# Fitting an antibody Fv to a VapC ribonuclease

A protein surface that mixes charged, polar and aliphatic side chains poses a problem of compensation: a binder must cover it while replacing the water it strips from polar groups. The target here, a VapC toxin family PIN domain ribonuclease from Gammaproteobacteria, presented such a surface, built mostly from helices and loops.

Target sequence: MIYCDTSSLVKLYIIEEHSLWVRETFREQELVTSKVALPEMFSALSRRFDEGTLTESQLQVLKTNILSDWETFTVLDFEELRAAEMVLEHHLRGFDAVHLATALLLQERVEQPVPFSTFDSRLHHAAVAAGLQVLSPEKRPTG

Starting Fv: VH: QVQLKQSDAELVKPGASVKISCKASGYTFTRSQMHWVKQKPEQGLDWIGYIFPLSGSTKYNEKFKDKVTLTADKSSSTASMHLNSLTSEDSAVYFCKRQRRFSSYWGQGTTLTVSS VL: DILMTQSHKFMSTSVGDRVSITCKASQDIRFFLAWYQQKPGRSPKVLIYSAALRGTGVPDRFTGSGSGTDFTLTISNVQSEDLTDYFCQQYFMPPYTFGVGTKLELK

Computed backbone of the complex, before any changes:
């Protein structure tokens, strides 16, 4: 299983840096995320539509594909007090803190390491500092 | 190891109904879509639809909506396809296919022959 | 429905050759394309997904390319076991349609 934040999940549906790595790495994995990831993914698609990189019909198809796949993800509720603590401890944005707190609670519950995937650098560093195994491609991002 | 074992070949008369089964093992049956595909030699492959076993939700190709009913039994990890009002046009090999995002595993196929 | 067109039902080749099988979508399907190999009497096996990524255990002589509407499966150094049927499928939107297939035959 892998806990995935929205920056990782969105790469399943769009072409951008590291999308091929995500599609190959996540292929046979149980994907776990927070309930907040769904509106975050829709926000990411909405931005691409507003910028003109998606047509309206492409947007609707991708939304349908996300909803269909959502049934296959393990989707966790979150604890707001734990997430609020993560904001202050790691200087995170609210939804990033939700992802971190949710992944830590999952790791505690299953009593074994849970790999964590994000492409947000601040969340990556916070997850490492919190003791999560963070997955990343071997190549560094360029330019 | 993912395995899909389909029921044996069927020889049936026009107007009858048939149920083709697909027993899954080696993965979490309830968390993957089970797709069904029809293959005729001259007409290639047709996507029939899928079922998501956890919720029972289905999606059908409109072409098969009135012909096919998909079901899933979580306790036996078995997906089934029911075809009604059979005609010679339904004679084909039918495959179940476990679909998870960008991976697929196919059953061995079930040959259906509709003959008077 | 998105029509998937494989323009050649049959293609002749020799062992050791390089061959390219084409597939065209009737509308933009981005990268949501798979290629399957099917041997006689057997079920299909995925060769390529996401237009360009090889499935598990697929030899590197199989290469997928293209995006949008035009896609290609290339087989370098054709082996005797490769002389069989190849299908494309779009999985961008339902119904998830297939090409009619291309049979690769010995010249």
């Amino acid at each position: 299983m892998i806990y995935c934040d929205t920056s990782s999940l969105v790469k399943l549906y769009i072409i951008e840096e590291h999308s091929l790595w995500v599609r190959e790495t996540f292929r046979e994995q149980e994907l776990v995320t927070s309930k907040v990831a769904l509106p975050e993914m829709f926000s990411a698609l909405s931005r691409r539509f507003d910028e003109g990189t998606l047509t309206e019909s492409q947007l609707q198809v991708l939304k349908t594909n996300i909803l269909s796949d959502w049934e296959t993800f393990t989707v966790l509720d979150f604890e707001e007090l734990r997430a609020a603590e993560m904001v202050l401890e790691h200087h995170l944005r609210g939804f990033d803190a939700v992802h971190l707190a949710t992944a830590l609670l999952l790791q505690e519950r299953v009593e074994q390491p849970v790999p964590f995937s994000t492409f947000d650098s601040r969340l990556h560093h916070a997850a490492v500092a919190a003791g999560l195994q963070v997955l990343s491609p071997e190549k560094r991002p360029t330019g | 190891q993912v395995q899909l074992k389909q029921s044996d070949a069927e020889l049936v008369k026009p107007g009858a109904s048939v149920k083709i089964s697909c027993k899954a093992s080696g993965y979490t049956f309830t968390r993957s879509q089970m797709h069904w595909v029809k293959q005729k030699p001259e007409q290639g492959l047709d996507w029939i639809g899928y079922i998501f076993p956890l919720s029972g939700s289905t999606k059908y190709n409109e072409k098969f909506k009135d012909k096919v009913t998909l079901t899933a039994d979580k306790s036996s990890s078995t997906a089934s396809m029911h075809l009604n009002s059979l005609t010679s046009e339904d004679s084909a090999v039918y495959f179940c296919k476990r679909q998870r995002r960008f991976s697929s595993y196919w059953g061995q196929g079930t040959t259906l022959t509709v003959s008077s | 429905d998105i029509l998937m067109t494989q323009s050649h039902k049959f293609m002749s080749t020799s062992v050791g050759d390089r061959v390219s099988i084409t597939c065209k979508a009737s509308q933009d399907i981005r990268f949501f394309l798979a290629w399957y190999q099917q041997k006689p009497g057997r079920s299909p096996k995925v060769l390529i997904y996401s237009a360009a990524l090889r499935g598990t255990g697929v030899p590197d002589r199989f290469t997928g390319s293209g995006s949008g509407t035009d896609f290609t499966l290339t087989i370098s150094n054709v082996q005797s076991e490769d002389l069989t049927d190849y299908f494309c499928q779009q999985y961008f939107m339902p119904p998830y349609t297939f090409g009619v297939g291309t049979k690769l035959e010995l010249k």

All structures were computer models of the complex, and every binding outcome was predicted from them rather than measured. Binder residues carry H: (heavy chain) or L: (light chain), target residues have no prefix, and numbering is sequential along each chain. Each variant was built on and compared with the reference, the best design up to that point.

## 1. L:p.Phe31Val + L:p.Leu53Thr + L:p.Met93Thr

In the starting design, L:Phe31 rested against Tyr13, Ile14, Ile15 and Arg23, L:Leu53 against Leu20, and L:Met93 against Val61. The variant came out far behind in the prediction and was dropped. It could not be placed reliably on the target, so lost hydrophobic surface was only a possible explanation.

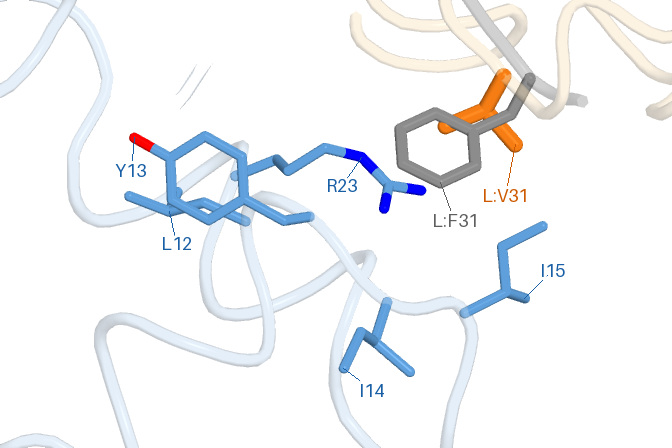
L:p.Phe31Val near Tyr13, Ile14, Ile15 and Arg23, with the old side chain gray, the new one orange and target residues blue. In every panel, a dashed line is a polar contact in that particular model; the description keeps to bonds found in a majority of the models.

## 2. H:p.Arg31Lys

H:Arg31, in CDR-H1, hydrogen-bonded to the backbone of Phe73. The swap was computed to be roughly neutral, and the reference stood. Lysine only grazed the stretch from Glu71 to Thr74, suggesting that the original bond contributed little.

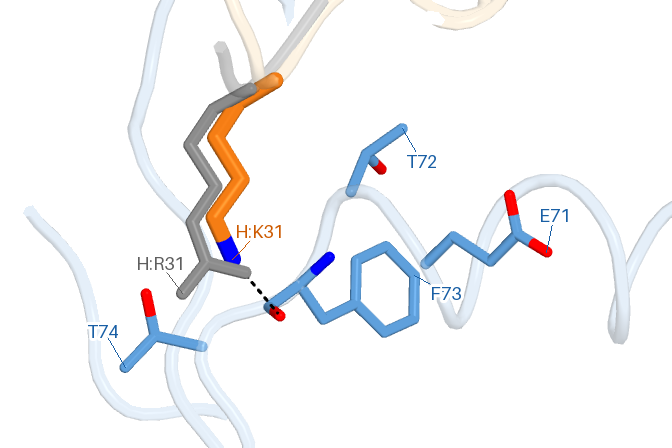
H:p.Arg31Lys beside Glu71, Thr72, Phe73 and Thr74.

## 3. H:p.Arg31Lys + L:p.Arg30Phe

The same lysine swap was paired with one in CDR-L1, where L:Arg30 brushed Thr53, Leu54 and Gln58. The pair was expected to enhance affinity and became the reference. L:Phe30 settled against Ile15, Leu54, Gln58 and Leu62, while L:Ser50 gained a hydrogen bond to Arg23. Since the lysine alone had been neutral, the gain probably came from fitting an aromatic ring to a largely aliphatic patch.

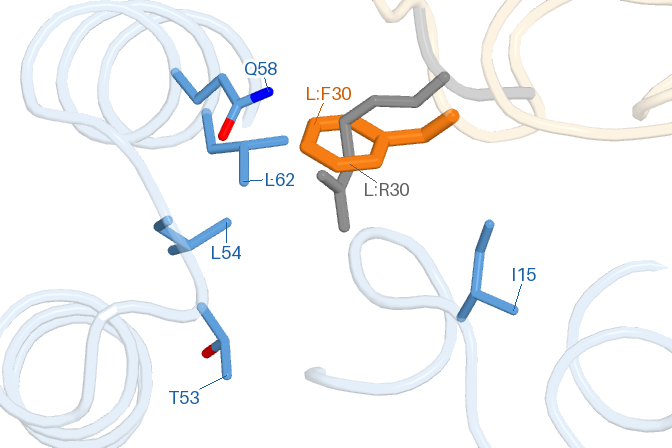
L:p.Arg30Phe among Ile15, Leu54, Gln58 and Leu62.

## 4. L:p.Ser50Asn

L:Ser50, in CDR-L2, lay against Arg23 and hydrogen-bonded to it. Asparagine was computed to be strongly unfavorable and was not kept. It still touched Arg23 but lost the bond, and L:Phe30 parted from Ile15. The larger amide may have disturbed the neighboring fit.

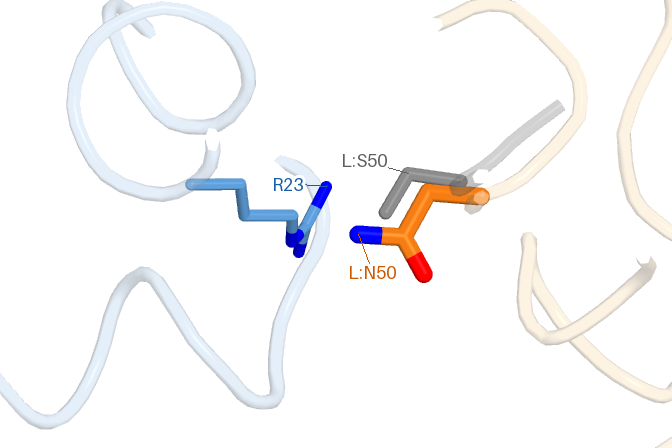
L:p.Ser50Asn next to Arg23.

## 5. H:p.Ser55Ala + H:p.Arg100Lys + L:p.Ser50Ala

In the reference, H:Ser55 skimmed Glu71, H:Arg100 skimmed the stretch from Arg27 to Glu30, and L:Ser50 held Arg23. These swaps were expected to reduce affinity sharply and were discarded. H:Lys100 leaned on Glu28, but L:Ala50 scarcely reached Arg23, and L:Phe30 again left Ile15. The resemblance to variant 4 implicated the lost L:Ser50 without isolating it.

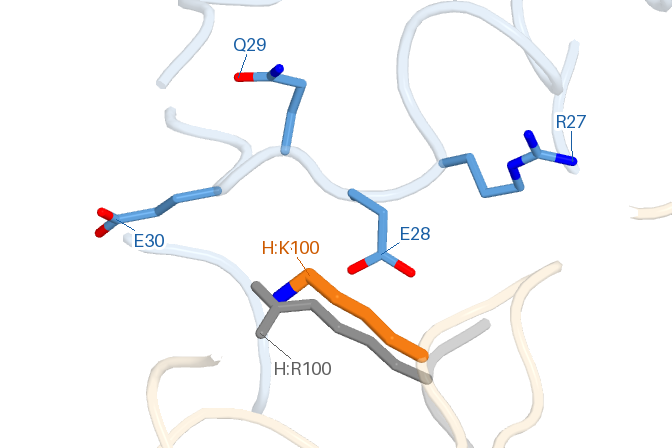
H:p.Arg100Lys alongside Arg27, Glu28, Gln29 and Glu30.

## 6. H:p.Arg98Leu + H:p.Ser103Gly + L:p.Leu53Tyr

In CDR-H3, H:Arg98 formed a salt bridge with Glu28, and H:Ser103 hydrogen-bonded to Arg27 and Glu28. L:Leu53 covered Leu20, Arg23 and Glu24. The prediction put this variant far behind, leaving the reference unchanged. No dependable binding geometry emerged, although removing both polar partners of Glu28 was a plausible cause.

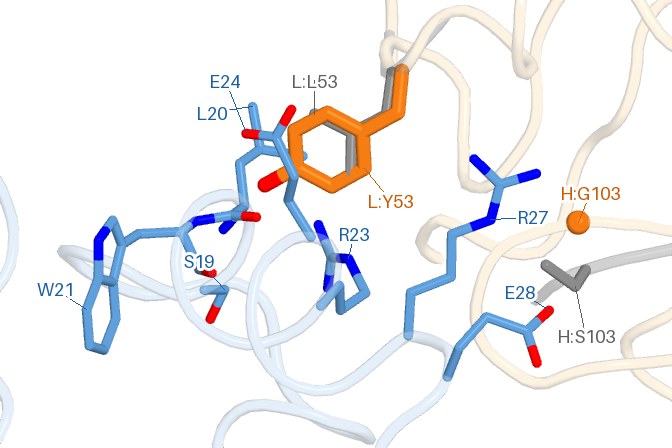
L:p.Leu53Tyr and H:p.Ser103Gly, overlaid on the reference pose, near Leu20, Arg23, Glu24, Arg27 and Glu28.

## 7. L:p.Phe30Gly

L:Phe30 spanned Ile15, Leu54, Gln58 and Leu62. Removing its side chain was computed to be highly unfavorable, so the ring stayed. Glycine kept only a faint contact with Ile15, supporting the inference that this patch needed hydrophobic cover.

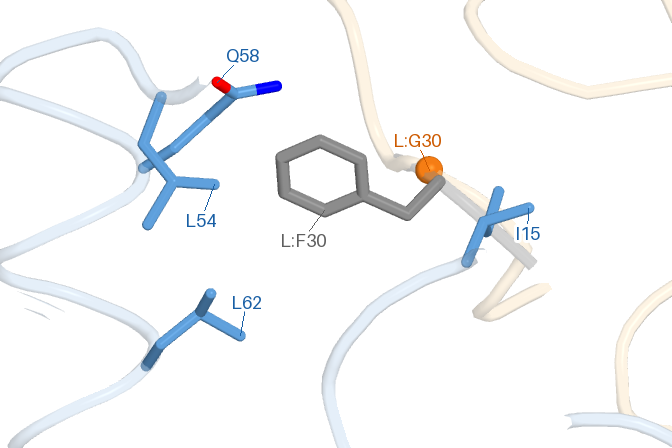
L:p.Phe30Gly facing Ile15, Leu54, Gln58 and Leu62.

## 8. L:p.Ala52Thr + L:p.Gly55Arg

These small CDR-L2 residues made marginal contacts, L:Ala52 with Leu20 and L:Gly55 with Arg27. Enlarging both was expected to reduce affinity greatly, and neither swap was kept. Threonine remained marginal, arginine found no stable partner, and the bridge from H:Arg98 to Glu28 disappeared. Added bulk or charge may have shifted the seating of the Fv.

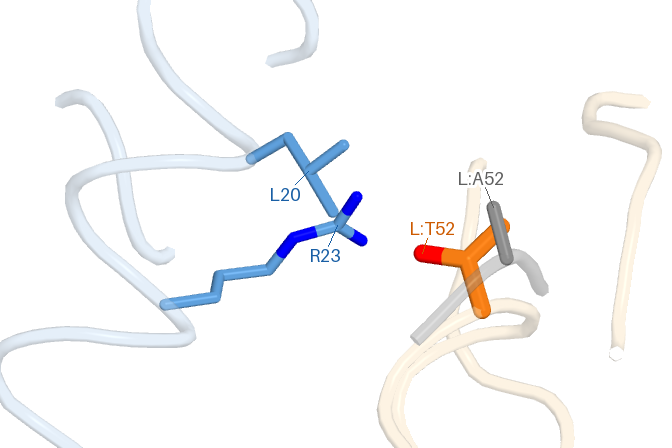
L:p.Ala52Thr near Leu20 and Arg23.

## 9. H:p.Arg101Pro + H:p.Phe102Leu

H:Arg101 bonded to the backbones of Phe26 and Gln29 and touched Leu31, while H:Phe102 lay on Leu12 and Arg23. The variant came out behind in the prediction and was set aside. Leucine kept the ring's partners and added Phe26 and Arg27, whereas proline met Asp69. Proline cannot donate hydrogen bonds and restricts the backbone, which may have outweighed the new packing.

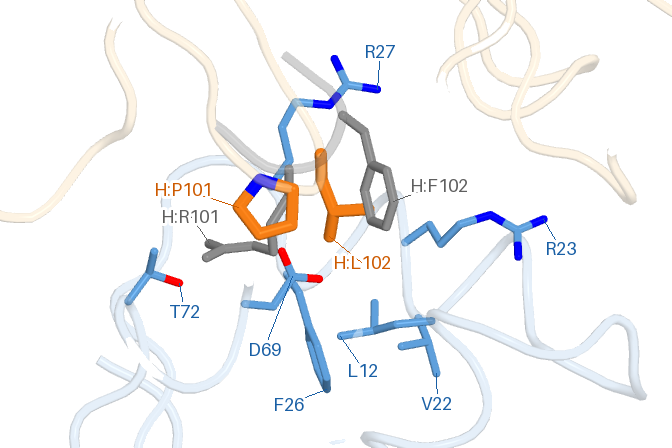
H:p.Arg101Pro and H:p.Phe102Leu with Leu12, Arg23, Phe26, Arg27 and Asp69.

## 10. L:p.Phe30Met + L:p.Tyr49Glu + L:p.Arg54Asp

L:Phe30 occupied the aliphatic patch, framework residue L:Tyr49 pressed on Arg27, and L:Arg54 just reached that arginine. Predicted affinity was about level, and the reference was retained. Methionine held Gln58 and Leu62, glutamate hardly met Arg27, and the backbone of L:Asp54 bonded to it. A long nonpolar chain may have partly replaced the ring, though the other swaps could have masked a cost.

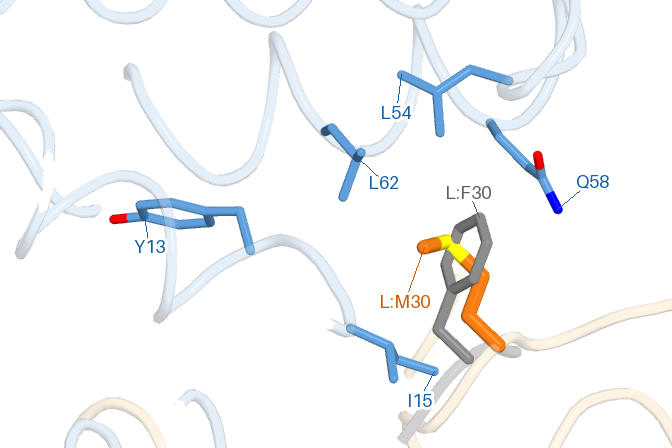
L:p.Phe30Met amid Ile15, Leu54, Gln58 and Leu62.

## 11. L:p.Phe31Asp

L:Phe31 sat against Ile15 and Arg23. Aspartate was computed to be favorable, giving a new reference. It preserved the Ile15 contact and formed a salt bridge with Arg23, which no longer engaged L:Ser50. The ion pair apparently more than repaid the loss of the ring and of the serine's bond.

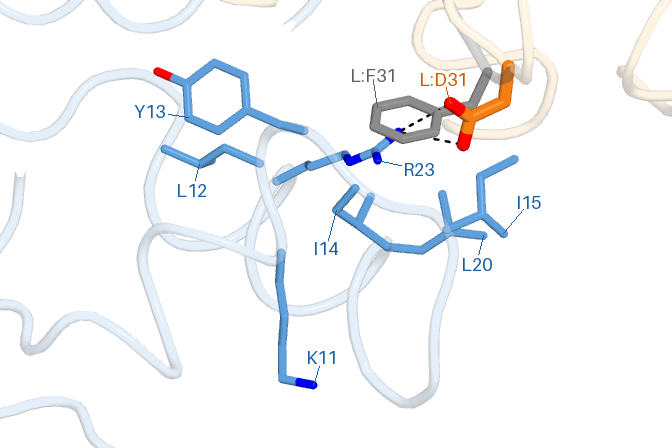
L:p.Phe31Asp beside Ile15 and Arg23.

## 12. L:p.Phe30Val + L:p.Leu53His + L:p.Gly55Asn

L:Phe30 now covered Ile15, Leu54 and Gln58, L:Leu53 lay across Leu20, Arg23 and Glu24, and L:Gly55 grazed Arg27. The combination came out far behind in the prediction and went no further. Histidine bonded to Glu24 and asparagine to Arg27, but L:Thr56 lost its bond to Arg27 and valine reached only Ile15. The new polar contacts probably could not offset the lost packing.

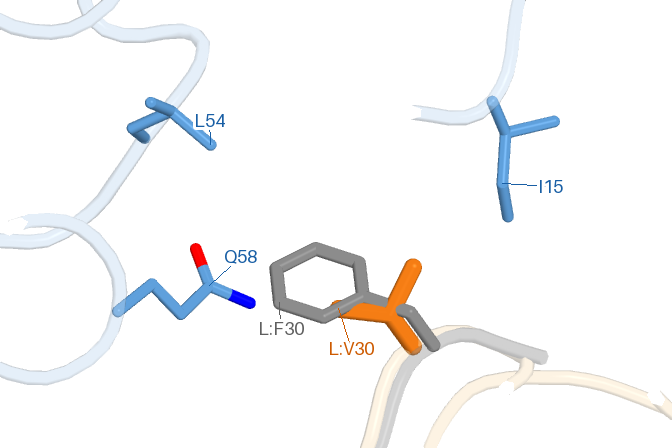
L:p.Phe30Val opposite Ile15, Leu54 and Gln58.

## 13. H:p.Phe52Ser + H:p.Ser104Thr + L:p.Leu53Tyr

H:Phe52, in CDR-H2, rested on Glu71 and Thr72, H:Ser104 had no lasting target contact, and L:Leu53 met Leu20, Arg23 and Glu24. Expected to reduce affinity, the variant was not adopted. H:Ser52 kept only Glu71, H:Thr104 stayed unengaged, and L:Tyr53 bonded to Glu24 while giving up Leu20 and Arg23. H:Gln33 also lost its bond to Ser68. Any of these losses could have contributed.

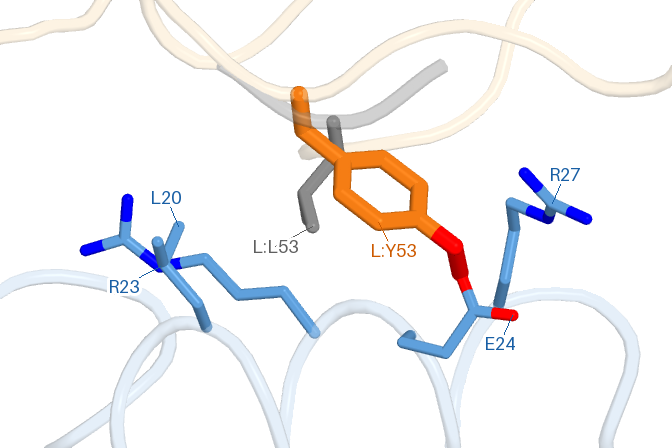
L:p.Leu53Tyr by Leu20, Arg23, Glu24 and Arg27.

## 14. H:p.Phe102Thr + L:p.Asp31Ser + L:p.Leu53Phe

All three original residues converged on Arg23, H:Phe102 and L:Leu53 through packing and L:Asp31 through its salt bridge. Their replacement was computed to be very unfavorable, and the reference held. Modeling gave no trustworthy arrangement, so dismantling the surroundings of Arg23 remained a tentative explanation.

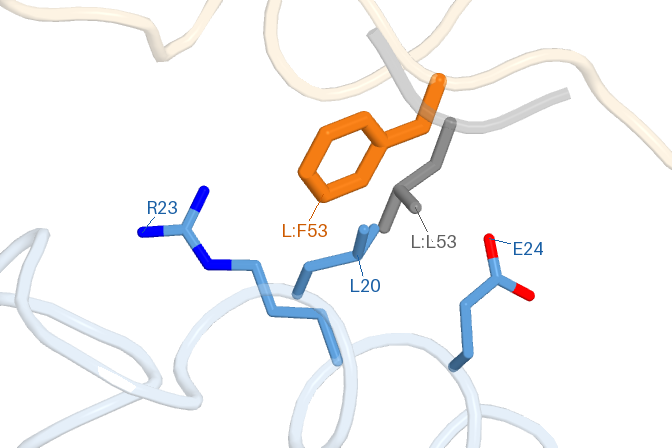
L:p.Leu53Phe near Leu20, Arg23 and Glu24.

## 15. H:p.Gln33His + H:p.Arg100Leu + L:p.Met93Asp

H:Gln33 hydrogen-bonded to Ser68, H:Arg100 brushed Arg27, Gln29 and Glu30, and L:Met93, in CDR-L3, touched Val61. This variant came out ahead in the prediction and became the reference. Histidine kept the Ser68 bond, aspartate stayed on Val61, and leucine nestled against Glu28 and Thr72, with H:Lys31 also closing on Thr72. Tighter packing there may have helped, but no single swap could be credited.

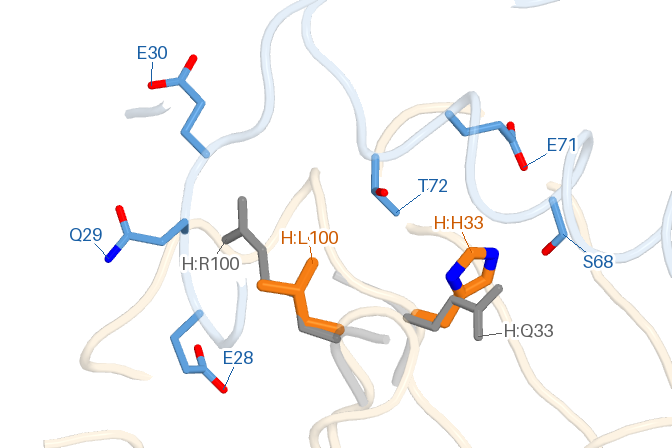
H:p.Arg100Leu and H:p.Gln33His with Glu28, Ser68 and Thr72.

## The resulting design

Variant 15 was the best overall, far ahead of the start in the prediction. It carried H:p.Arg31Lys + H:p.Gln33His + H:p.Arg100Leu + L:p.Arg30Phe + L:p.Phe31Asp + L:p.Met93Asp.

Final Fv: VH: QVQLKQSDAELVKPGASVKISCKASGYTFTKSHMHWVKQKPEQGLDWIGYIFPLSGSTKYNEKFKDKVTLTADKSSSTASMHLNSLTSEDSAVYFCKRQLRFSSYWGQGTTLTVSS VL: DILMTQSHKFMSTSVGDRVSITCKASQDIFDFLAWYQQKPGRSPKVLIYSAALRGTGVPDRFTGSGSGTDFTLTISNVQSEDLTDYFCQQYFDPPYTFGVGTKLELK

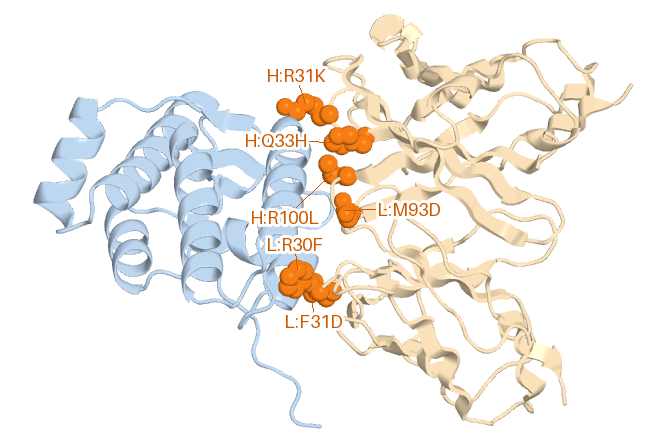
The final complex, with the target pale blue, the binder pale orange and side chains that differ from the start as orange spheres.

## What the target wants from a binder

The predictions most clearly favored a division of labor in CDR-L1: a large hydrophobic side chain, L:Phe30, over Ile15 and Leu54, and a carboxylate, L:Asp31, paired with Arg23. Around that arginine, the favored designs kept a small L:Ser50 and nonpolar L:Leu53 and H:Phe102.

Support elsewhere came from combined swaps and modeled contacts. It favored H:Arg98 and H:Ser103 as polar partners for Glu28, H:Arg101 as a donor to the target backbone, a hydrogen-bonding H:His33 at Ser68, and nonpolar H:Phe52 and H:Leu100 against Thr72.

The changes to avoid, on these predictions, were a small residue in place of L:Phe30 and replacement of L:Ser50. Every variant that altered L:Leu53 or enlarged L:Gly55 also fell behind, though always with other swaps present. New hydrogen bonds did not rescue predicted affinity when hydrophobic cover was substantially reduced.